User: The target is Activator of Hsp90 ATPase homologue 1/2-like C-terminal domain-containing protein, from Streptomyces.

Target sequence: MSGSIEQGTSQTHGNTHILHFLVRLPRRMEDVWAAVATPEGLGGWFTAVDVLEPRLDGAVALRDVGAGRVTAWDVDRVAEYTLGDGGRIRFHLERGGDDSCVLRFTHEFQGERESEAGWRARFEQLTARLESPRSPSGSAPQDLSGQEPVEPLPGQFT

Starting minibinder sequence: MSEEEYFERYLRAFRAELIYIADKFGPDAAEKIYEFERKWYEESGDPEELDLFDRYMKGLIAFIRRRARR

Structure prediction before any mutation:
């Protein structure tokens, strides 16, 4: 059998939906943290990140999903993004062992959004990337490689 | 930090999430998530982890329901 993503549960309360998934990953918690809590990580399996200030109450903007604030931030354990129309997305990690991790995903949202099947497909992509023996050697011609940080946000956001 | 300490820290945050869910959506919503997680430990977890889960989560659902009546 494949390295399957554990099926979650879903609930509907009026127009609000709650999805929970548990994903067993063959990577240590700190590596999974990078996949869910950095622009490079999220961009590799989920969506491009226009802004991520990695701290509680930092700004966050996930392309095609929404923008808002970081509403929980505990390095290596919890990253939560509350995105207005994108709802609340929470990644909660638990160490499974030296080389494994359980990722708990919660998505609270209103209206029609990415379905349970759609999120399952995204987590299958995450799992495949983390299991791939394809080297993460990087240095491929990436647009950001060698770029200077020349377009900082002007002024102060808070 | 030991494996048990990591697990207990996870469960502390999980308890807080369940309380949030119960406050916002009612205690039945939190209990459904609790039951899903417990079933997952029964089916795919270490028996010692299930025992630790049960000990640490003892009384949470009762607390949530009592809190909801206030």
């Amino acid at each position: 059998m494949s390295g399957s993503i554990e099926q979650g549960t879903s609930q509907t309360h009026g127009n609000t939906h709650i999805l929970h998934f548990l994903v067993r990953l063959p990577r240590r918690m700190e590596d999974v943290w990078a996949a869910v809590a950095t622009p490079e990580g999220l961009g590799g399996w989920f969506t491009a990140v226009d802004v991520l200030e990695p701290r509680l109450d930092g700004a966050v903007a996930l392309r095609d999903v929404g923008a808002g604030r970081v509403t929980a931030w505990d390095v290596d354990r919890v990253a939560e993004y509350t995105l207005g129309d994108g709802g609340r997305i929470r990644f909660h990690l638990e160490r499974g062992g030296d080389d494994s991790c359980v990722l708990r995903f919660t998505h609270e949202f209103q209206g029609e959004r990415e379905s349970e099947a759609g999120w399952r497909a995204r987590f299958e992509q995450l799992t495949a990337r983390l299991e791939s023996p394809r080297s993460p050697s990087g240095s491929a011609p990436q647009d950001l490689s060698g770029q200077e940080p020349v377009e900082p946000l002007p002024g102060q956001f808070t | 930090m030991s494996e048990e300490e990591y697990f207990e820290r996870y469960l502390r945050a999980f308890r807080a999430e369940l309380i949030y869910i119960a406050d916002k959506f009612g205690p039945d919503a939190a209990e459904k998530i609790y039951e899903f997680e417990r079933k997952w430990y029964e089916e795919s977890g270490d028996p010692e982890e299930l025992d630790l889960f049960d000990r640490y989560m003892k009384g949470l659902i009762a607390f949530i329901r009592r809190r909801a009546r206030r």

Expert: Every structure and outcome here is a computed prediction, with no experiment to confirm it.

User: What happens on changing the binder's Ala29 to Tyr?

Expert: The mutant ranks far lower than the starting design. Ala29, in helix 2, hydrogen bonds through its backbone to target Gln11, whereas the mutant cannot be placed reliably on the target. A ring may be too bulky for so close an approach.

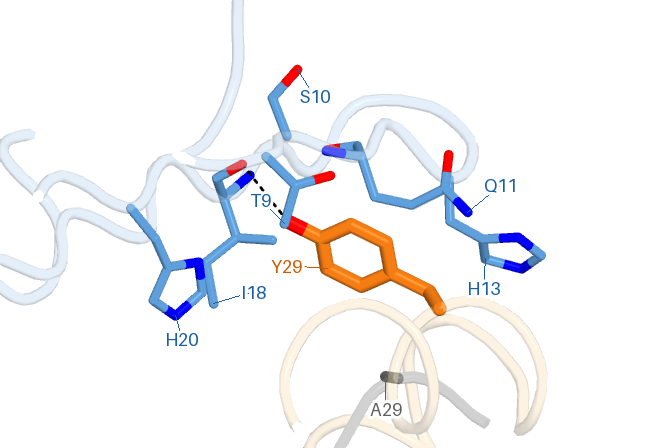
Ala29 to Tyr near target Gln11 and His13, with the old side chain gray, the new one orange and target residues blue. In every panel, a dashed line is a polar contact in that particular model; some don't hold up in repeat predictions, and the text doesn't count them.

User: And Ala29 to His?

Expert: This also scores far below the start. The binding mode is again uncertain, suggesting that even a smaller ring crowds the approach to target Gln11.

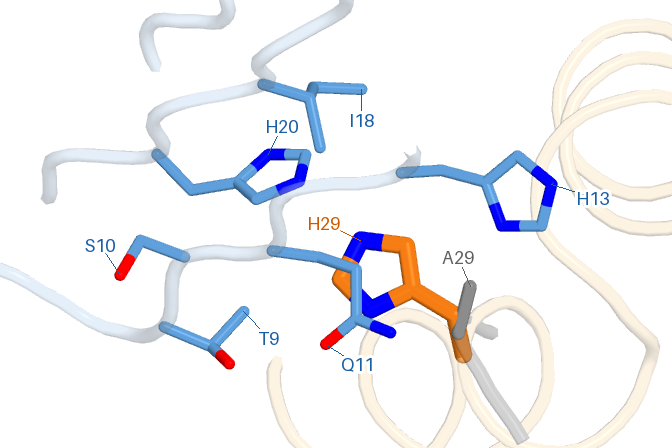
Ala29 to His near target Gln11, His13 and Ile18.

User: What about Ile33 to Ala, further along helix 2?

Expert: It is expected to reduce affinity. Ile33 rests against target His20, which alanine hardly reaches, so the likely cost is lost packing.

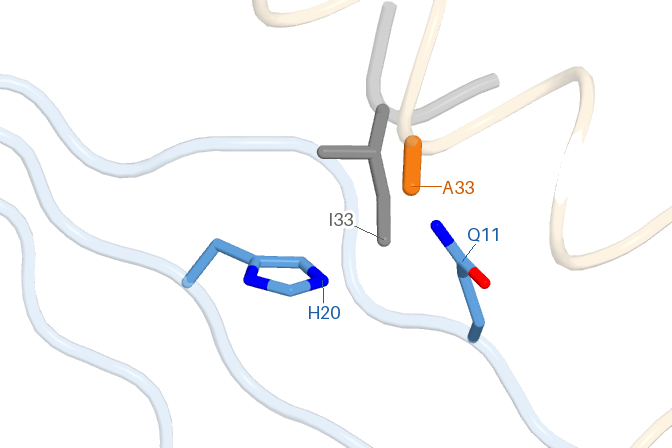
Ile33 to Ala beside target Gln11 and His20.

User: How does Phe25 to Leu fare, in helix 1?

Expert: The predicted effect is negative. Phe25 touches target His13, Thr16, Ile18 and Glu108. Leucine adds a backbone hydrogen bond to His13 but loses Glu108, perhaps because it covers less surface.

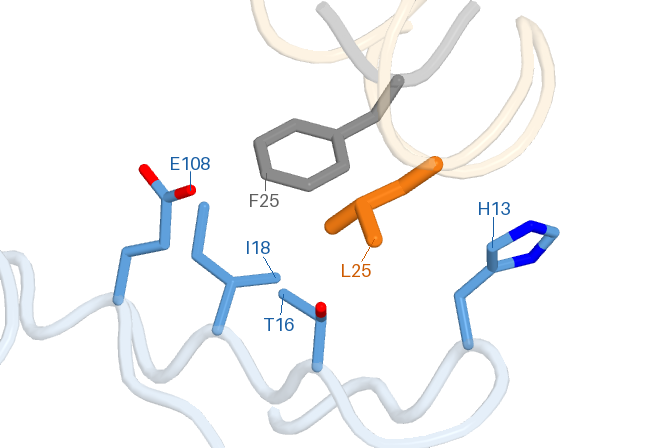
Phe25 to Leu among target His13, Thr16, Ile18 and Glu108.

User: And Ile33 to Gln?

Expert: It ranks lower. Glutamine stays against target His20 and hydrogen bonds to it and to target Thr9. However, binder Ala29 loses its hydrogen bond to target Gln11, and binder Lys32 loses contact there too. The new bonds may not repay that rearrangement.

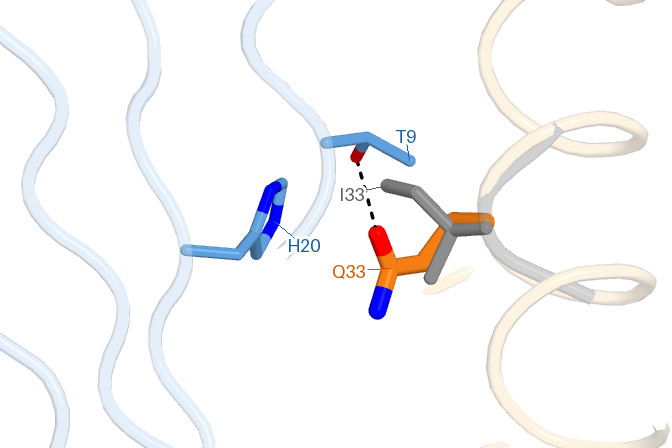
Ile33 to Gln by target Thr9 and His20, with the old binder laid onto the new pose.

User: What does Trp40 to Asp do?

Expert: It is expected to enhance affinity, and this mutant becomes the current lead. Trp40, in helix 2, lies against target Leu22, Arg24 and Val102. Aspartate keeps the Leu22 contact and forms salt bridges with target Arg24 and Arg104, while binder Tyr41 gains contact with target Glu94. Pairing with two arginines probably outweighs both the lost ring and the like charge of nearby target Glu6.

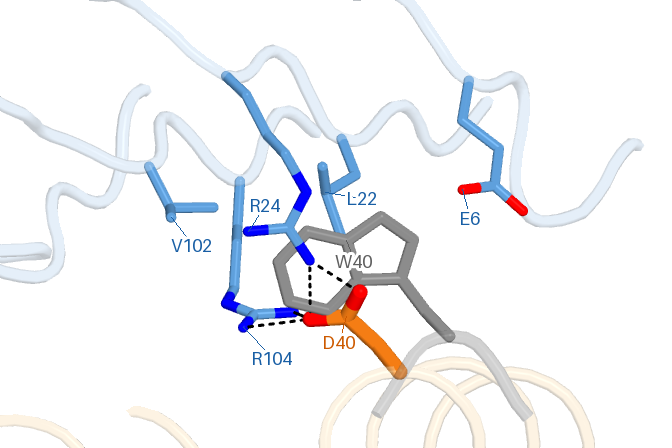
Trp40 to Asp among target Glu6, Leu22, Arg24, Val102 and Arg104.

User: What about Glu17 to Val, Tyr20 to Arg, Ile33 to Glu and Phe36 to Lys together?

Expert: The combination scores far below the current lead and has no dependable placement. It removes Glu17's salt bridges to target Arg88 and Arg90 and Tyr20's hydrogen bond to target Glu108. It also puts charges where Ile33 and Phe36 meet target His20. No single substitution can be blamed.

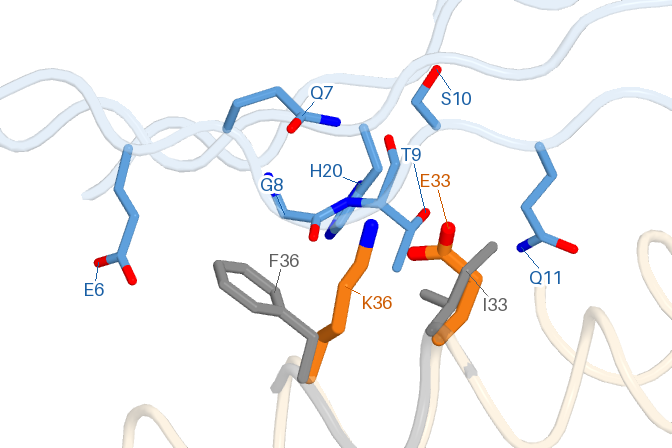
Phe36 to Lys and Ile33 to Glu near target Gly8, Thr9 and His20, with the mutant laid onto the earlier pose.

User: And Tyr10 to Leu, in helix 1?

Expert: This is predicted to be helpful, so it joins Asp40 in the current lead. Leucine retains tyrosine's contacts with target His92 and Glu94 but gives up the contact and hydrogen bond with target Arg104. Binder Tyr6 gains a hydrogen bond to the backbone of target Arg95, so the smaller side chain may let the helix settle differently.

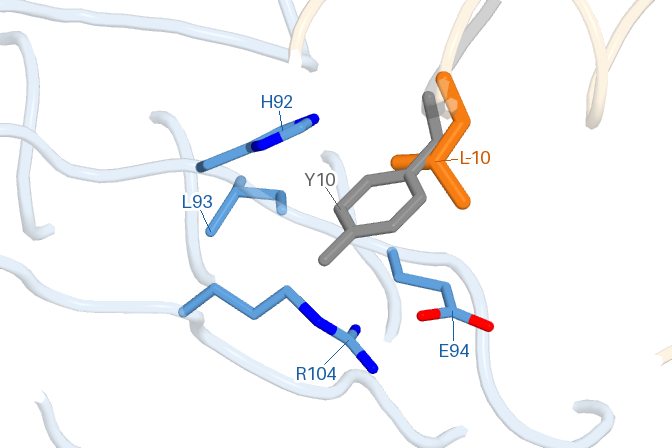
Tyr10 to Leu by target His92, Glu94 and Arg104.

User: How does Tyr20 to Arg do alone?

Expert: The predicted effect is strongly negative. Tyr20 lies against target Arg88 and Glu108, hydrogen bonding to the latter. Arginine trades Glu108 for a salt bridge with target Glu80, but probably suffers repulsion from target Arg88 and Arg90. Binder Glu3 and Tyr6 also lose their bonds to target Arg95.

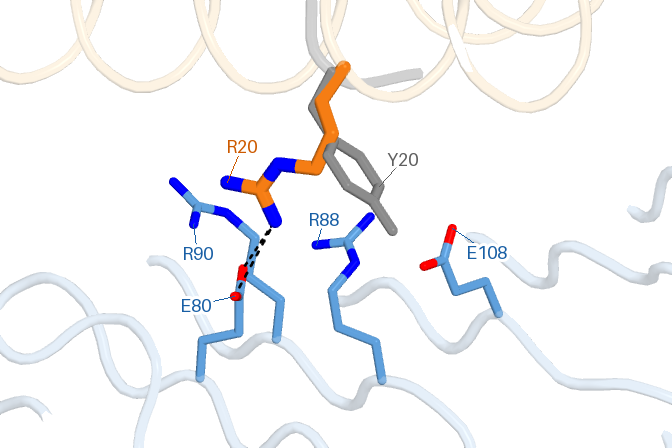
Tyr20 to Arg among target Glu80, Arg88, Arg90 and Glu108.

User: What about Lys32 to Glu, in helix 2?

Expert: It scores below the current lead. Both side chains touch target Gln11, so the contacts do not explain the drop.

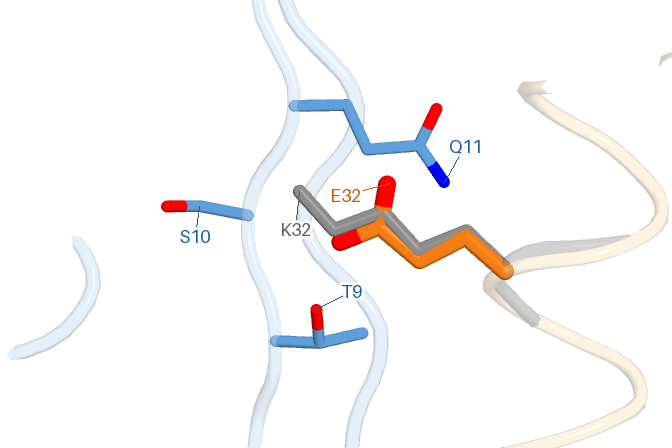
Lys32 to Glu near target Thr9 and Gln11, with the old binder laid onto the new pose.

User: And Phe25 to Leu, now with Leu10 and Asp40 present?

Expert: Here it is predicted to be harmless, ranking about level, and the current lead keeps Phe25. Leucine again holds target His13, Thr16 and Ile18 without reaching Glu108. Binder Tyr20 also loses Glu108, while binder Ala29 gains target His13. The earlier penalty seems to depend on the surrounding design.

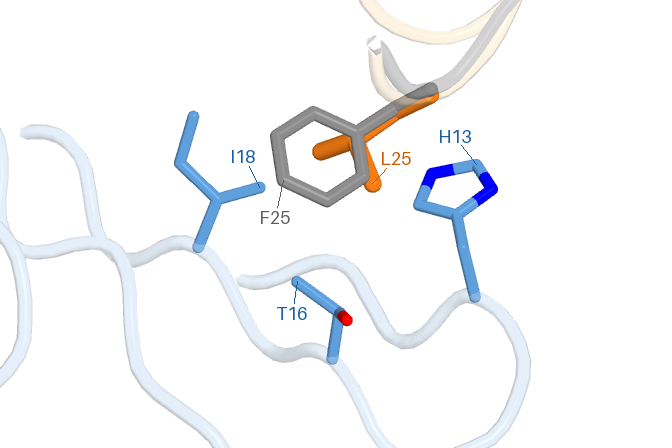
Phe25 to Leu by target His13, Thr16 and Ile18, with the old binder laid onto the new pose.

User: What does Ile33 to Tyr do?

Expert: It is expected to reduce affinity. Tyrosine still contacts target His20, but binder Phe36 no longer does, and binder Ala29 loses its hydrogen bond to target Gln11. The ring may displace its neighbours.

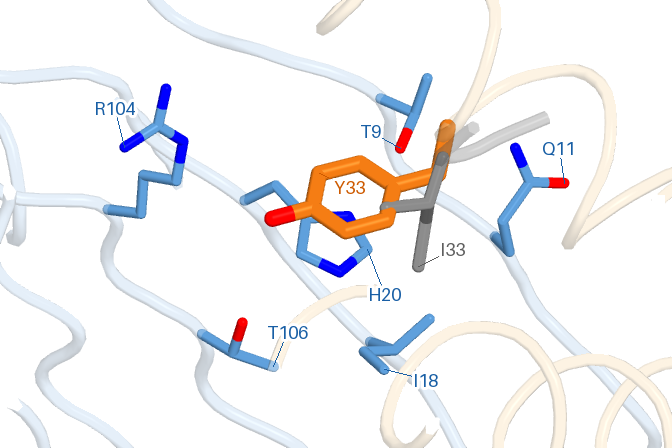
Ile33 to Tyr near target Thr9, Gln11 and His20.

User: And Ile21 to Glu, in helix 1?

Expert: That ranks far lower. Glutamate keeps isoleucine's contact with target Ile18 and hydrogen bonds to target His20, while binder Glu37 loses its own bond to His20. Placing a charge against hydrophobic Ile18 is plausibly costly.

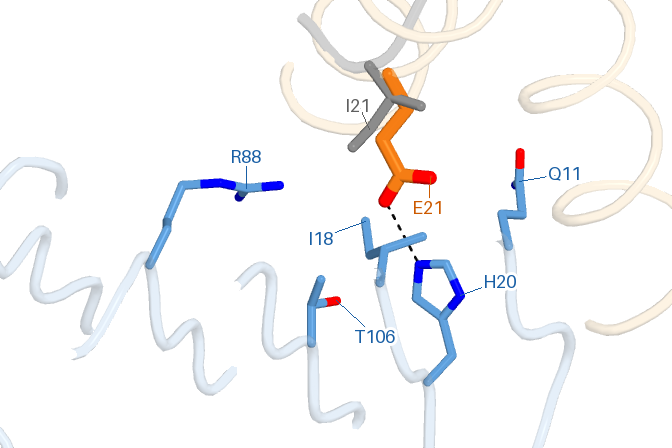
Ile21 to Glu beside target Ile18 and His20.

User: What about Glu17 to Lys?

Expert: It is predicted to be very harmful, leaving no trustworthy model of the complex. Glu17, in helix 1, forms salt bridges with target Arg88 and Arg90. Reversing its charge presumably turns attraction into repulsion, despite target Glu80 nearby.

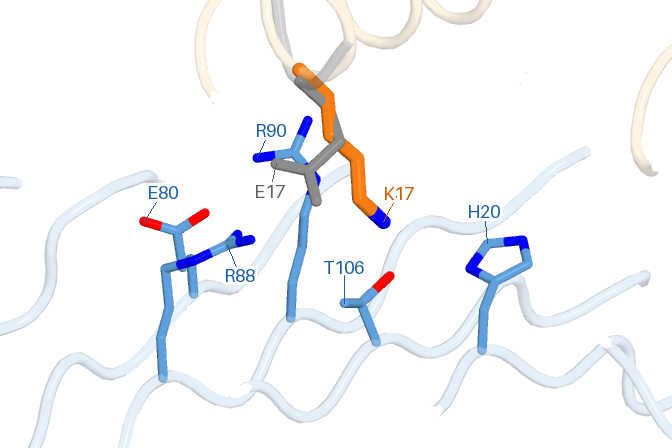
Glu17 to Lys near target Glu80, Arg88 and Arg90, with the mutant laid onto the earlier pose.

User: How about Leu11 to Phe, Ala13 to Asn, Lys32 to Glu and Ser44 to Asn?

Expert: The mutant ranks higher, and all four enter the current lead. Asn13 keeps alanine's backbone hydrogen bond with target Arg90, adds a hydrogen bond to target Asp74 and touches target Val78 and His92. Glu32 now hydrogen bonds to target Gln11 and reaches target Thr9. Asn44 meets target Arg24, where serine had no steady contact, while position 11 has no steady partner before or after.

The added contacts may explain the gain, but none can be credited individually, and Glu32 alone scores below lysine in the preceding lead.

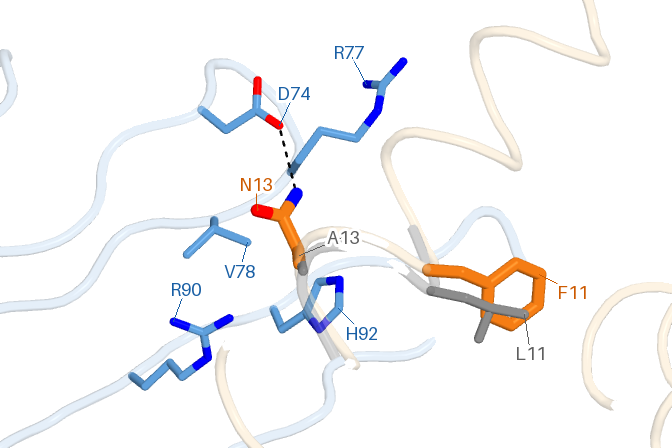
Ala13 to Asn and Leu11 to Phe, with target Asp74, Val78, Arg90 and His92.

User: And Arg9 to Lys, Glu17 to Phe, Tyr20 to His and Tyr41 to Lys?

Expert: Together they are expected to reduce affinity sharply. Lys9 preserves the salt bridge to target Asp74, and His20 in the binder preserves the hydrogen bond to target Glu108. Lys41 replaces a hydrogen bond to target Glu94 with a salt bridge, but sits near target Arg104. Phe17 touches target Arg90 and Thr106 without glutamate's salt bridges, a plausible cause that this mutant does not isolate.

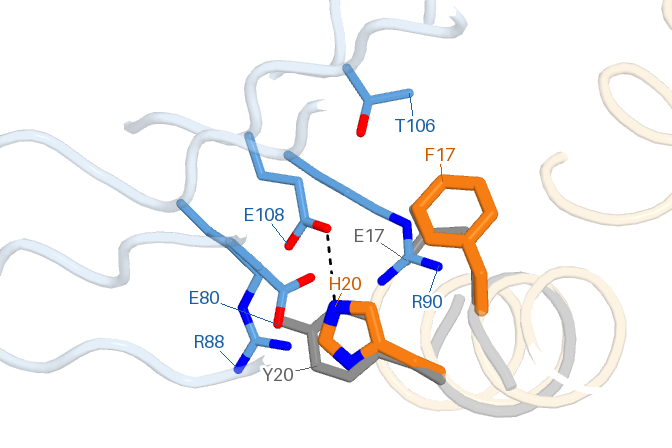
Glu17 to Phe and Tyr20 to His among target Arg88, Arg90, Thr106 and Glu108.

User: What does Ile33 to Tyr do in this current lead?

Expert: The predicted effect is again negative. Isoleucine now only grazes target Thr9 and Gln11, whereas tyrosine reaches target His20. But distant binder Tyr6 loses target Met29, Arg77 and Arg95, suggesting that the ring shifts the whole binder.

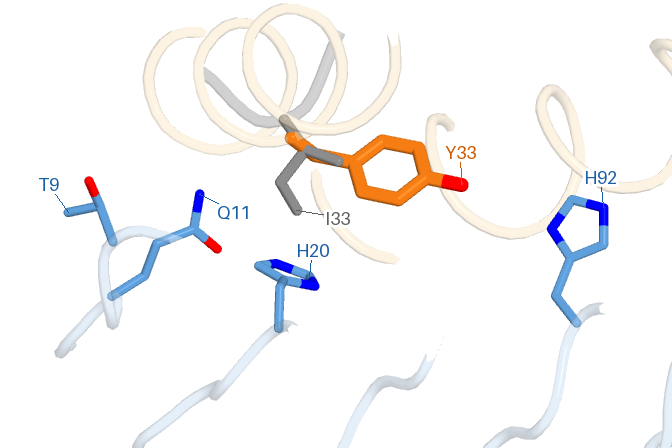
Ile33 to Tyr near target Thr9, Gln11 and His20.

User: And Glu17 to Tyr?

Expert: It scores far below the current lead. Tyrosine lies against target Arg90 and hydrogen bonds to target Thr106, but both salt bridges disappear. As with the other replacements here, losing the negative charge is the likely problem.

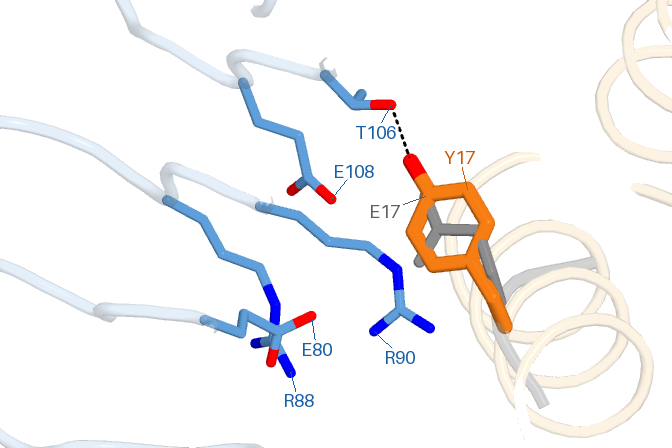
Glu17 to Tyr among target Arg88, Arg90 and Thr106.

User: What about Leu10 to Tyr, Asn13 to His, Tyr20 to Arg and Glu37 to Met?

Expert: This set ranks lower. Tyr10 adds hydrogen bonds to target Glu94 and Arg104, and binder His13 keeps the bond to target Asp74 but loses target His92. Arg20 again sits near the target's Arg88 and Arg90. Met37 gives up glutamate's salt bridge to target Arg104 and hydrogen bond to target His20. Earlier comparisons disfavor Tyr10 and Arg20, though each substitution's share here is unknown.

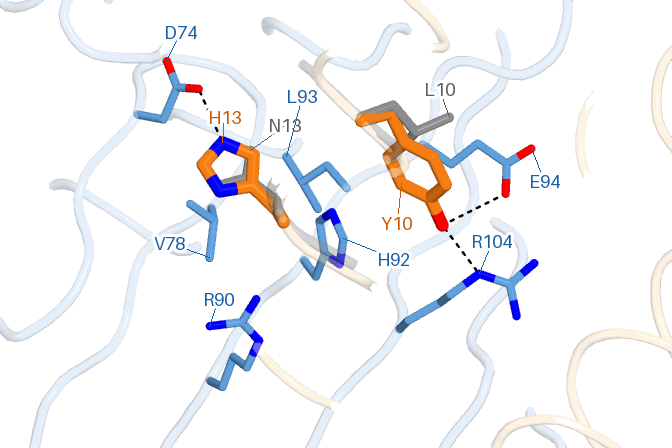
Asn13 to His and Leu10 to Tyr by target Asp74, His92, Glu94 and Arg104.

User: Which design is best overall?

Expert: The current lead, carrying Tyr10 to Leu, Leu11 to Phe, Ala13 to Asn, Lys32 to Glu, Trp40 to Asp and Ser44 to Asn. It ranks far higher than the start, and its interface is predicted with confidence.

Its sequence is: MSEEEYFERLFRNFRAELIYIADKFGPDAAEEIYEFERKDYEENGDPEELDLFDRYMKGLIAFIRRRARR

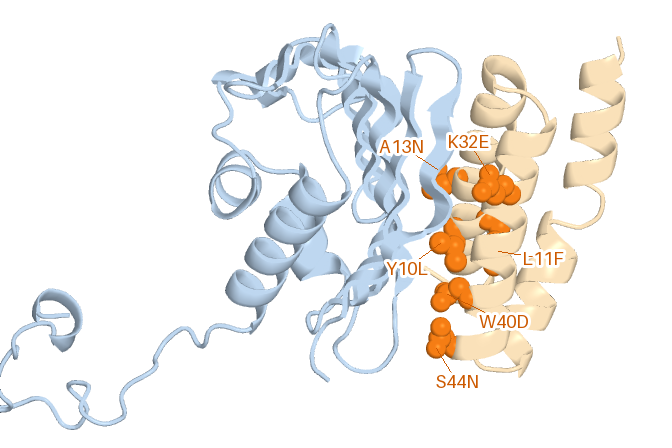
The whole final complex, with the target pale blue, the binder pale orange and side chains that differ from the start as orange spheres.

User: What does this target want from a binder?

Expert: The predictions favor two helices laid across the target's strands, with acidic side chains facing its arginines: binder Glu17 at target Arg88 and Arg90, Asp40 at Arg24 and Arg104, and probably Glu37 at Arg104.

Elsewhere on the binder, they favor Tyr20 hydrogen bonding to target Glu108, little alanine at 29, and medium hydrophobic side chains in Leu10, Ile21 and Ile33. Phenylalanine at 25 matches or beats leucine. Asn13, Glu32 and Asn44 offer polar contacts but, like Phe11, are supported only as a group.

The predictions argue against removing the charge at 17, arginine at 20, glutamate at 21, rings at 29, and smaller, polar or aromatic replacements at 33. A new hydrogen bond is often not enough when established contacts are lost to make it.